The starting design was an antibody Fv against an HPt domain-containing protein from Paracoccaceae.

Starting design: VH: QVQLVQSGAEVKKPGASVKVSCKAFGYTFTDFIMHWVRQAPGQGLEWVGWINLSSGATNYAQKFQGRVTMTRDTSISTAYMELSRLRSDDTAVYYCARLLIILSDGDIWGQGTMVTVSS VL: DIQMTQSPSSVSASVGDRVTIACRASESVGFLFNWYQQRPGKAPQLLIYAIDNLQSGVPSRFSGSGSGTDFTLTINSLQPEDFATYYCQQSTFRSGTFGGGTKLEIK

Target: MNDLSPRGAVLADHPLAPAERLFRKLAGERLDILSTAWVRLESGRQVPEALVEIRSVAHKIAGTAASLGHSALGWHATEVERLCDEGSGRQELQRALRPLISGLADLVED

Co-folded model of the target and the binder:
Amino acid sequence: MNDLSPRGAVLADHPLAPAERLFRKLAGERLDILSTAWVRLESGRQVPEALVEIRSVAHKIAGTAASLGHSALGWHATEVERLCDEGSGRQELQRALRPLISGLADLVED
Amino acid sequence: QVQLVQSGAEVKKPGASVKVSCKAFGYTFTDFIMHWVRQAPGQGLEWVGWINLSSGATNYAQKFQGRVTMTRDTSISTAYMELSRLRSDDTAVYYCARLLIILSDGDIWGQGTMVTVSS
Amino acid sequence: DIQMTQSPSSVSASVGDRVTIACRASESVGFLFNWYQQRPGKAPQLLIYAIDNLQSGVPSRFSGSGSGTDFTLTINSLQPEDFATYYCQQSTFRSGTFGGGTKLEIK
Repeated sequence: MNDLSPRGAVLADHPLAPAERLFRKLAGERLDILSTAWVRLESGRQVPEALVEIRSVAHKIAGTAASLGHSALGWHATEVERLCDEGSGRQELQRALRPLISGLADLVED
Repeated sequence: QVQLVQSGAEVKKPGASVKVSCKAFGYTFTDFIMHWVRQAPGQGLEWVGWINLSSGATNYAQKFQGRVTMTRDTSISTAYMELSRLRSDDTAVYYCARLLIILSDGDIWGQGTMVTVSS
Repeated sequence: DIQMTQSPSSVSASVGDRVTIACRASESVGFLFNWYQQRPGKAPQLLIYAIDNLQSGVPSRFSGSGSGTDFTLTINSLQPEDFATYYCQQSTFRSGTFGGGTKLEIK
């Protein structure tokens, strides 16, 4: 039942199809949040707020992505969340954010 | 030195297609999203779309849906934009660009490719 | 889609003048707001990112300000090389929407 294709295509009548469609629709908003947070890290402006937002977005993706057929994205989000919890430096966090951002970008609807 | 080098100018008739190339030098090609932006003579900048160079996924401006195709060949570090069913109002300079999401590297723009569509 | 409304569309000014260019977004863009400079015959160049951060190599006579939906580019003590066209841009992964441009011409 929870076996969604990793290619992102979900049959219209699959029980998780509505949740997977919502996950894809949220990708744009989550990219905006992560992009804003990235800029805050780069400029040194509002860094505590940026870290809270990054962790929050990463946590939500890590909790849902694999069951919706986005396992690689879930893995990247888990790594970002771990680095936030460990208090890792800006460069290491930005390096981990890159594949998360790239994977979210792939989900942005035309 | 990081740069994007585009293919040369093109002259086309209405109804034809054009394919512009953009070759990357001096950085890992697949680390970035590549944008395409055009500018008609005397006009402003118009976003055409992007391609994720790692995955090949694309996102096109609604105006170009159905007429534009963006691809890449990672083995030669080259991105492509193909625009079909050309009209005279497609006459423009077409830029490839790595626009800022990774601020430490800044923006990188190609030199532009003039595409002229005339009867 | 976010609309970026830029004003004025052109301005005539002299070397040494102070010029202000405005841009309004149809909805809040947070810090995802940039300014570009384009000289005739050249590709655009990033001038200011994240509202008010000067790109490396940009002279301090340029400054950006604003928040929410209303943003301003200011050029103090214009130099001959500043006569160009300026574009505001919101920068999301969903699109890279540009304003209509402001052409800064020598008076």

All structures and binding changes were computed from predicted interfaces, not measured. Binder residues carry the prefix H: (heavy chain) or L: (light chain), target residues carry none, and numbering is sequential along each chain.

The Fv lay across a largely helical face. In CDR-H2, H:N52 hydrogen-bonded to S102 and D106, H:S55 and H:A57 also engaged D106, and H:W50 rested on A105. H:I102 of CDR-H3 met W38. L:F31, L:L32 and L:A50 together covered S35, T36, V39 and R40, while L:F93 lay against L31, I101 and A105. Salt bridges joined L:D52 to R45 and L:R94 to D32.

## Variant 1

The variant with I to Y at position H:101, I to W at H:102 and F to Q at L:31 was modelled as a far weaker binder than the starting design. The isoleucines had bordered W38, and L:F31 had covered T36, V39 and R40. No reliable pose emerged to explain the loss, and the starting design remained the parent sequence.

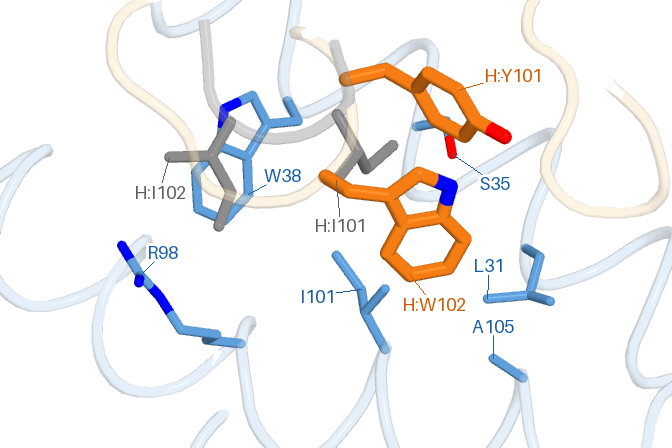
H:Y101 and H:W102, overlaid on the earlier pose near L31, S35, W38, R98, I101 and A105, with old side chains gray, new ones orange and target residues blue. Each close-up shows one of several predicted models, with close polar atoms joined by dashes; the description keeps to bonds found in a majority of the models.

## Variant 2

With I to P at position H:102, binding was expected to increase over the parent sequence. Side-chain packing on W38 gave way to a backbone hydrogen bond with the same residue. Proline restricts the backbone and may have held CDR-H3 in a shape suited to this tryptophan. The change was kept.

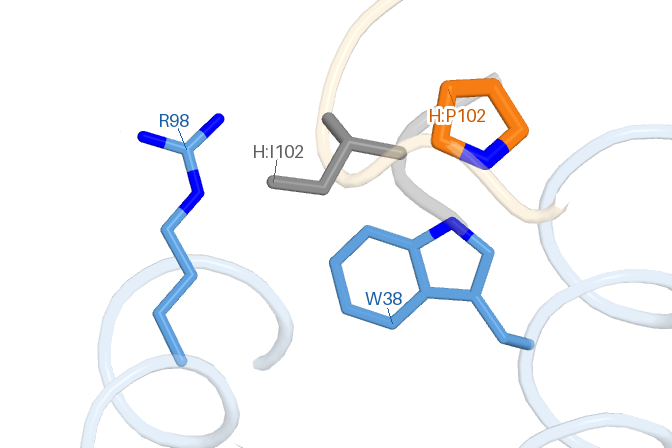
I to P at H:102, with W38 and R98.

## Variant 3

For F to P at position H:32, the prediction was weaker binding. The phenylalanine had only grazed R98 and S102, and the variant could not be placed with confidence. With so little contact to lose, distortion of CDR-H1 by proline was a plausible cause. The change was dropped.

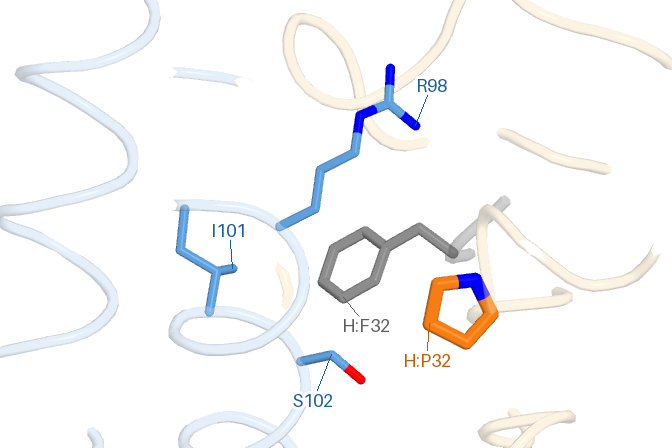
F to P at H:32, with R98, I101 and S102.

## Variant 4

The predicted consequence of S to W at position H:104, I to V at L:51 and D to G at L:52 was greatly weakened binding. H:S104 had brushed R98 and L:I51 had brushed R45, whereas L:D52 had formed a salt bridge with R45. Glycine could not supply that charge, but without a dependable pose the loss could not be assigned. None was kept.

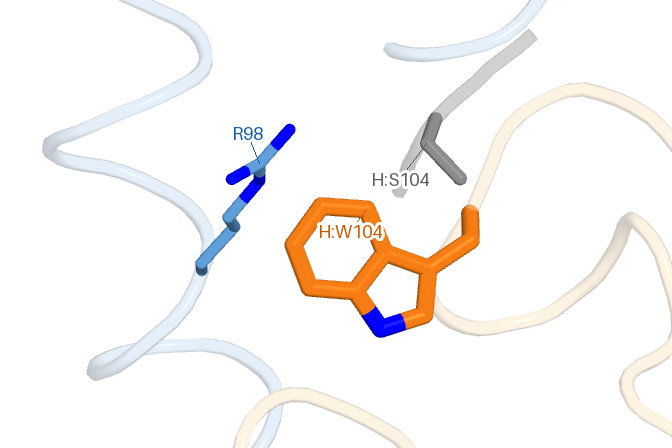
S to W at H:104, with R98.

## Variant 5

Swapped into the parent sequence, I to F at position H:33 and I to T at H:101 boosted computed binding. H:F33 reached A105, whereas isoleucine had made no lasting contact. H:T101 gave up the packing on W38 and V39 that H:I101 had by then acquired. An aromatic ring against the small alanine may have outweighed that loss, although neither change was tested alone. Both were carried forward.

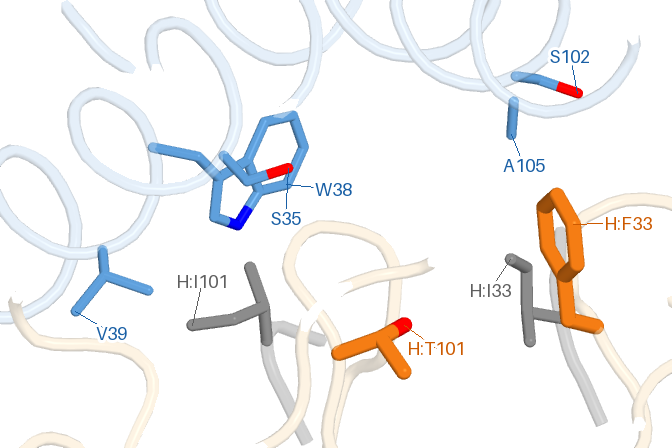
I to T at H:101 and I to F at H:33, with S35, W38, V39, S102 and A105.

## Variant 6

Modelled with the target, the variant carrying D to Y at position H:31, F to S at H:33 and R to V at L:94 appeared a much weaker binder. The old residues had provided, respectively, a backbone hydrogen bond to R98, packing on A105 and the salt bridge to D32. No trustworthy pose was found, though removing both a ring and a charge was plausibly costly. All three were discarded.

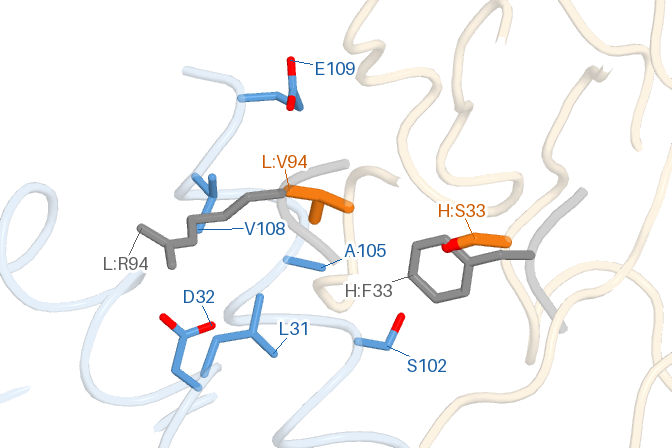
R to V at L:94 and F to S at H:33, with L31, D32, S102, A105, V108 and E109.

## Variant 7

Once T to I at position L:92 and R to H at L:94 were introduced, binding was expected to decrease. L:H94 lay on V108 without arginine's salt bridge to D32, and L:I92 pressed against D32, which threonine had scarcely touched. Giving this carboxylate a nonpolar neighbour in place of a countercharge was probably unfavourable. Neither was retained.

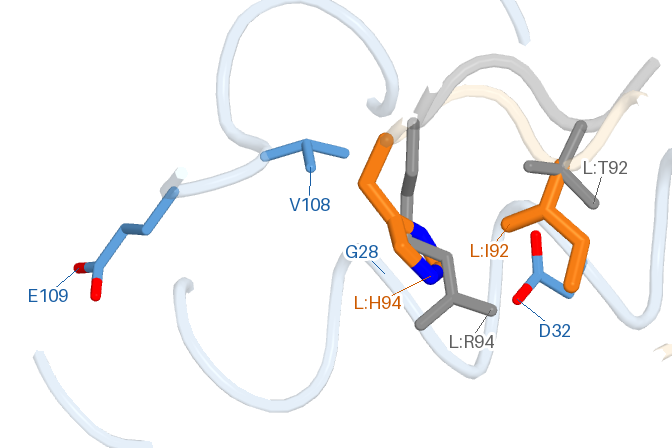
R to H at L:94 and T to I at L:92, with G28, D32, V108 and E109.

## Variant 8

For T to I at position H:101, L to P at H:103 and F to L at L:33, the prediction was essentially unchanged binding. H:103 lost its hold on W38, R98, I101 and S102, and H:P102 and L:F93 lost packing too. In exchange, H:I101 made a backbone hydrogen bond to W38, H:D31 paired with R98, and H:F32 met both. L:33 had no stable contact either way. Gains and losses seemingly cancelled, and the parent sequence stood.

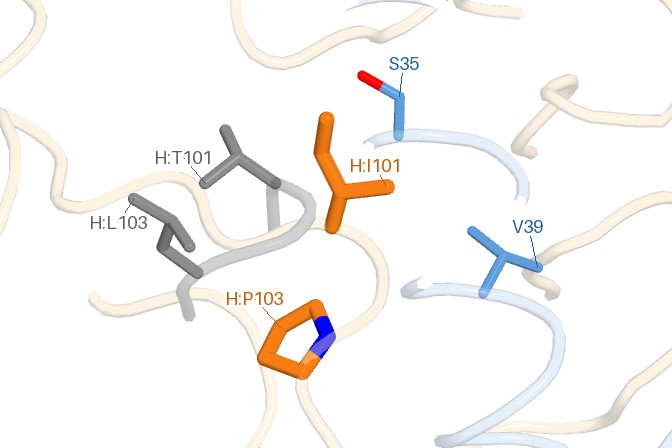
L to P at H:103 and T to I at H:101, with S35 and V39, the old binder overlaid on the new pose.

## Variant 9

The computed consequence of L to W at position L:32 was sharply weakened binding. Tryptophan kept leucine's contact with S35 and added V39, so the contacts alone did not explain the result. The bulky indole may have fitted poorly against the helix. Leucine was retained.

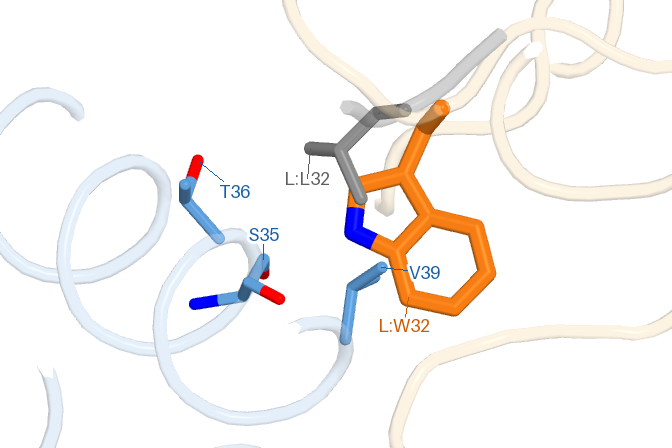
L to W at L:32, with S35, T36 and V39.

## Variant 10

Introduced together, F to D at position L:31 and N to I at L:53 improved predicted binding. The phenylalanine had most recently lain against R40, R45 and Q46; aspartate instead touched T36 and formed a salt bridge with R40. L:I53 skimmed R45 as well as S43, and L:A50 gained a backbone hydrogen bond to R45. An acid likely suited this basic patch, though its share was not isolated. Both changes were adopted.

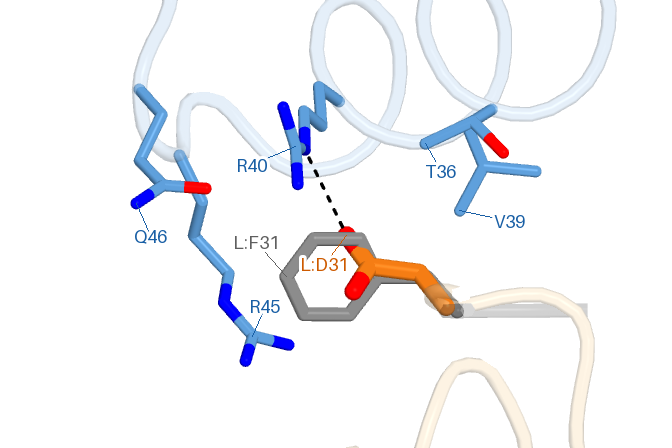
F to D at L:31, with T36, V39, R40, R45 and Q46.

## Variant 11

The variant with D to E at position H:31, D to Y at L:31 and L to F at L:32 was modelled as a far weaker binder. L:Y31 kept T36 but lost the R40 salt bridge, H:E31 lost the backbone hydrogen bond to R98, and L:F32 stayed on S35. The L:A50 bond to R45 also vanished, although H:P102 regained one to W38. Lost polar contacts and extra bulk at L:32 may both have mattered. None was kept.

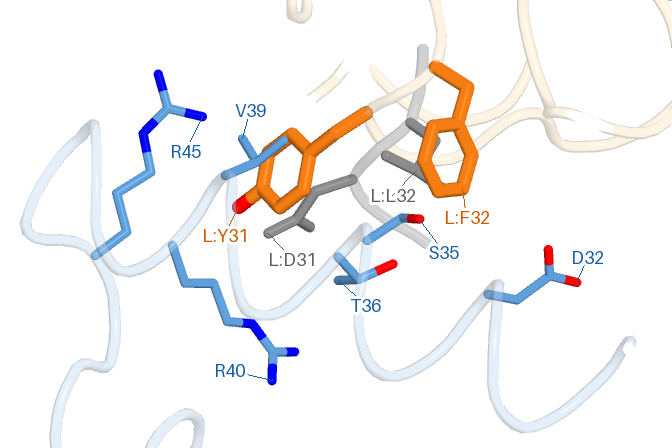
L to F at L:32 and D to Y at L:31, with D32, S35, T36, V39, R40 and R45.

## Variant 12

With L to Q at position L:32 and F to I at L:93, binding was expected to fall. L:I93 held L31 but no longer reached I101 or A105, and L:D31 slipped off T36. Glutamine kept S35 and hydrogen-bonded to T36, while L:R94 bonded to the G28 backbone. The new bonds apparently did not repay the lost packing, and both changes were dropped.

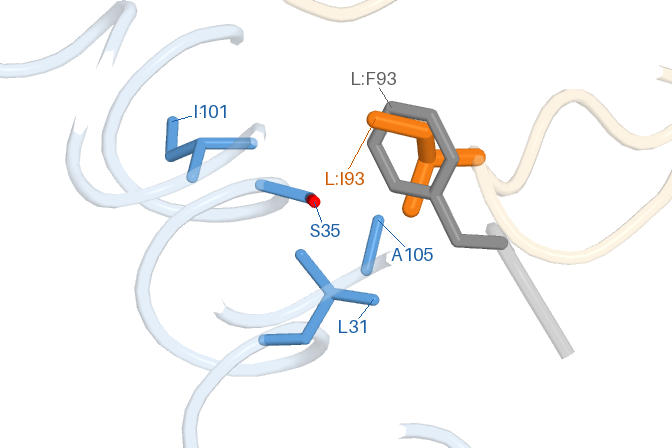
F to I at L:93, with L31, S35, I101 and A105.

## Variant 13

For D to E at position L:31, the prediction was no appreciable difference in binding. Glutamate preserved the T36 contact and R40 salt bridge and added a bridge to R45. The longer side chain's flexibility may have offset that gain. Aspartate stayed.

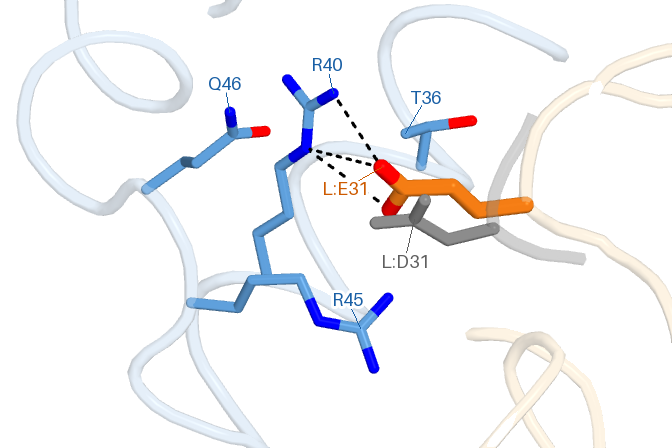
D to E at L:31, with T36, R40, R45 and Q46.

## Variant 14

The predicted consequence of F to L at position H:33, N to M at H:59 and F to V at L:93 was weakened binding. H:L33 lost A105, and L:V93 kept L31 but lost I101 and A105. Methionine settled more closely on V108 and D110, while R98 exchanged its bond to H:D31 for a salt bridge with H:D105. Losing both rings around A105 was a likely cause. The changes were set aside.

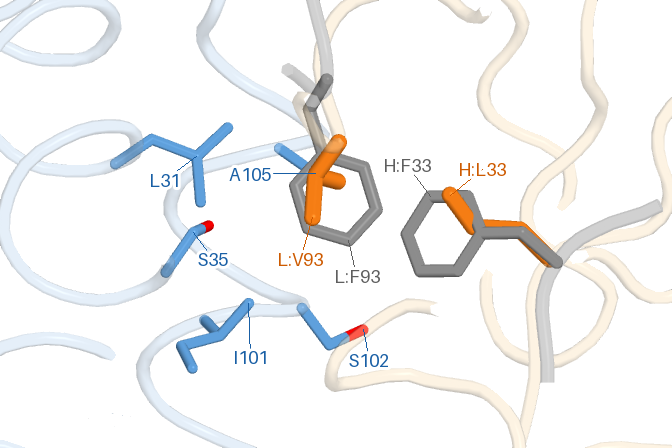
F to V at L:93 and F to L at H:33, with L31, S35, I101, S102 and A105.

## Variant 15

Swapped into the parent sequence, F to Y at position H:32, A to K at H:57 and L to P at H:103 strengthened modelled binding. H:K57 still lay on D106 and added a hydrogen bond to its backbone, while H:Y32 just reached R98. Unlike in variant 8, H:P103 held W38, R98 and I101, giving up only S102. H:S54 gained a hydrogen bond to S102, the H:S104 backbone bonded to W38, and H:D31 packed against R98. This broader network may explain the gain, and all three changes were kept.

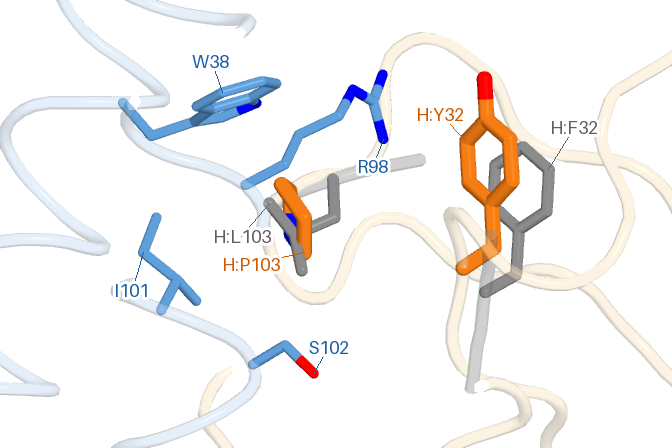
L to P at H:103 and F to Y at H:32, with W38, R98, I101 and S102.

## Final design and target preferences

The best design, variant 15, also carried the changes of variants 2, 5 and 10. It had a confidently modelled interface and was predicted to bind far better than the start.

Final design: VH: QVQLVQSGAEVKKPGASVKVSCKAFGYTFTDYFMHWVRQAPGQGLEWVGWINLSSGKTNYAQKFQGRVTMTRDTSISTAYMELSRLRSDDTAVYYCARLLTPPSDGDIWGQGTMVTVSS VL: DIQMTQSPSSVSASVGDRVTIACRASESVGDLFNWYQQRPGKAPQLLIYAIDILQSGVPSRFSGSGSGTDFTLTINSLQPEDFATYYCQQSTFRSGTFGGGTKLEIK

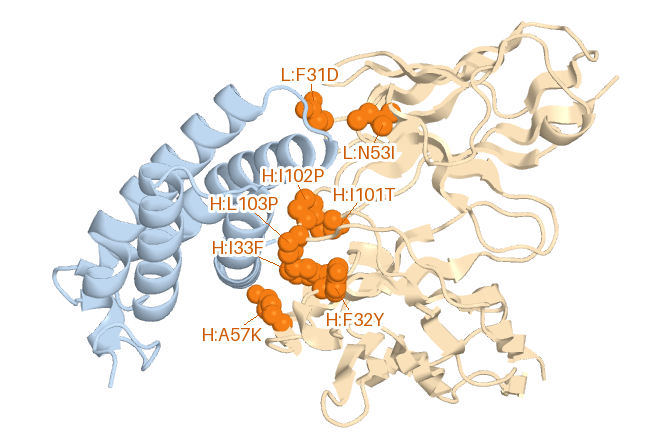
The final complex, with the target pale blue, the binder pale orange and side chains differing from the start as orange spheres.

The predictions favoured complementary charges on the light chain: an acid of either length at L:31 for R40, aspartate at L:52 for R45, and arginine at L:94 for D32. Between these, they favoured leucine at L:32 against S35 and V39. Phenylalanine was preferred at L:93 against L31 and at H:33 against A105.

Around W38 and R98, they favoured proline at H:102, supported by backbone hydrogen bonds from H:D31, H:P103 and H:S104 and a salt bridge from H:D105. S102 and D106 were served by the polar side chains of H:N52, H:S54, H:S55 and H:K57.

Single changes argued against tryptophan at L:32 and proline at H:32. The predictions also disfavoured removing the light-chain salt bridges or shrinking either phenylalanine, although that evidence came only from combined changes.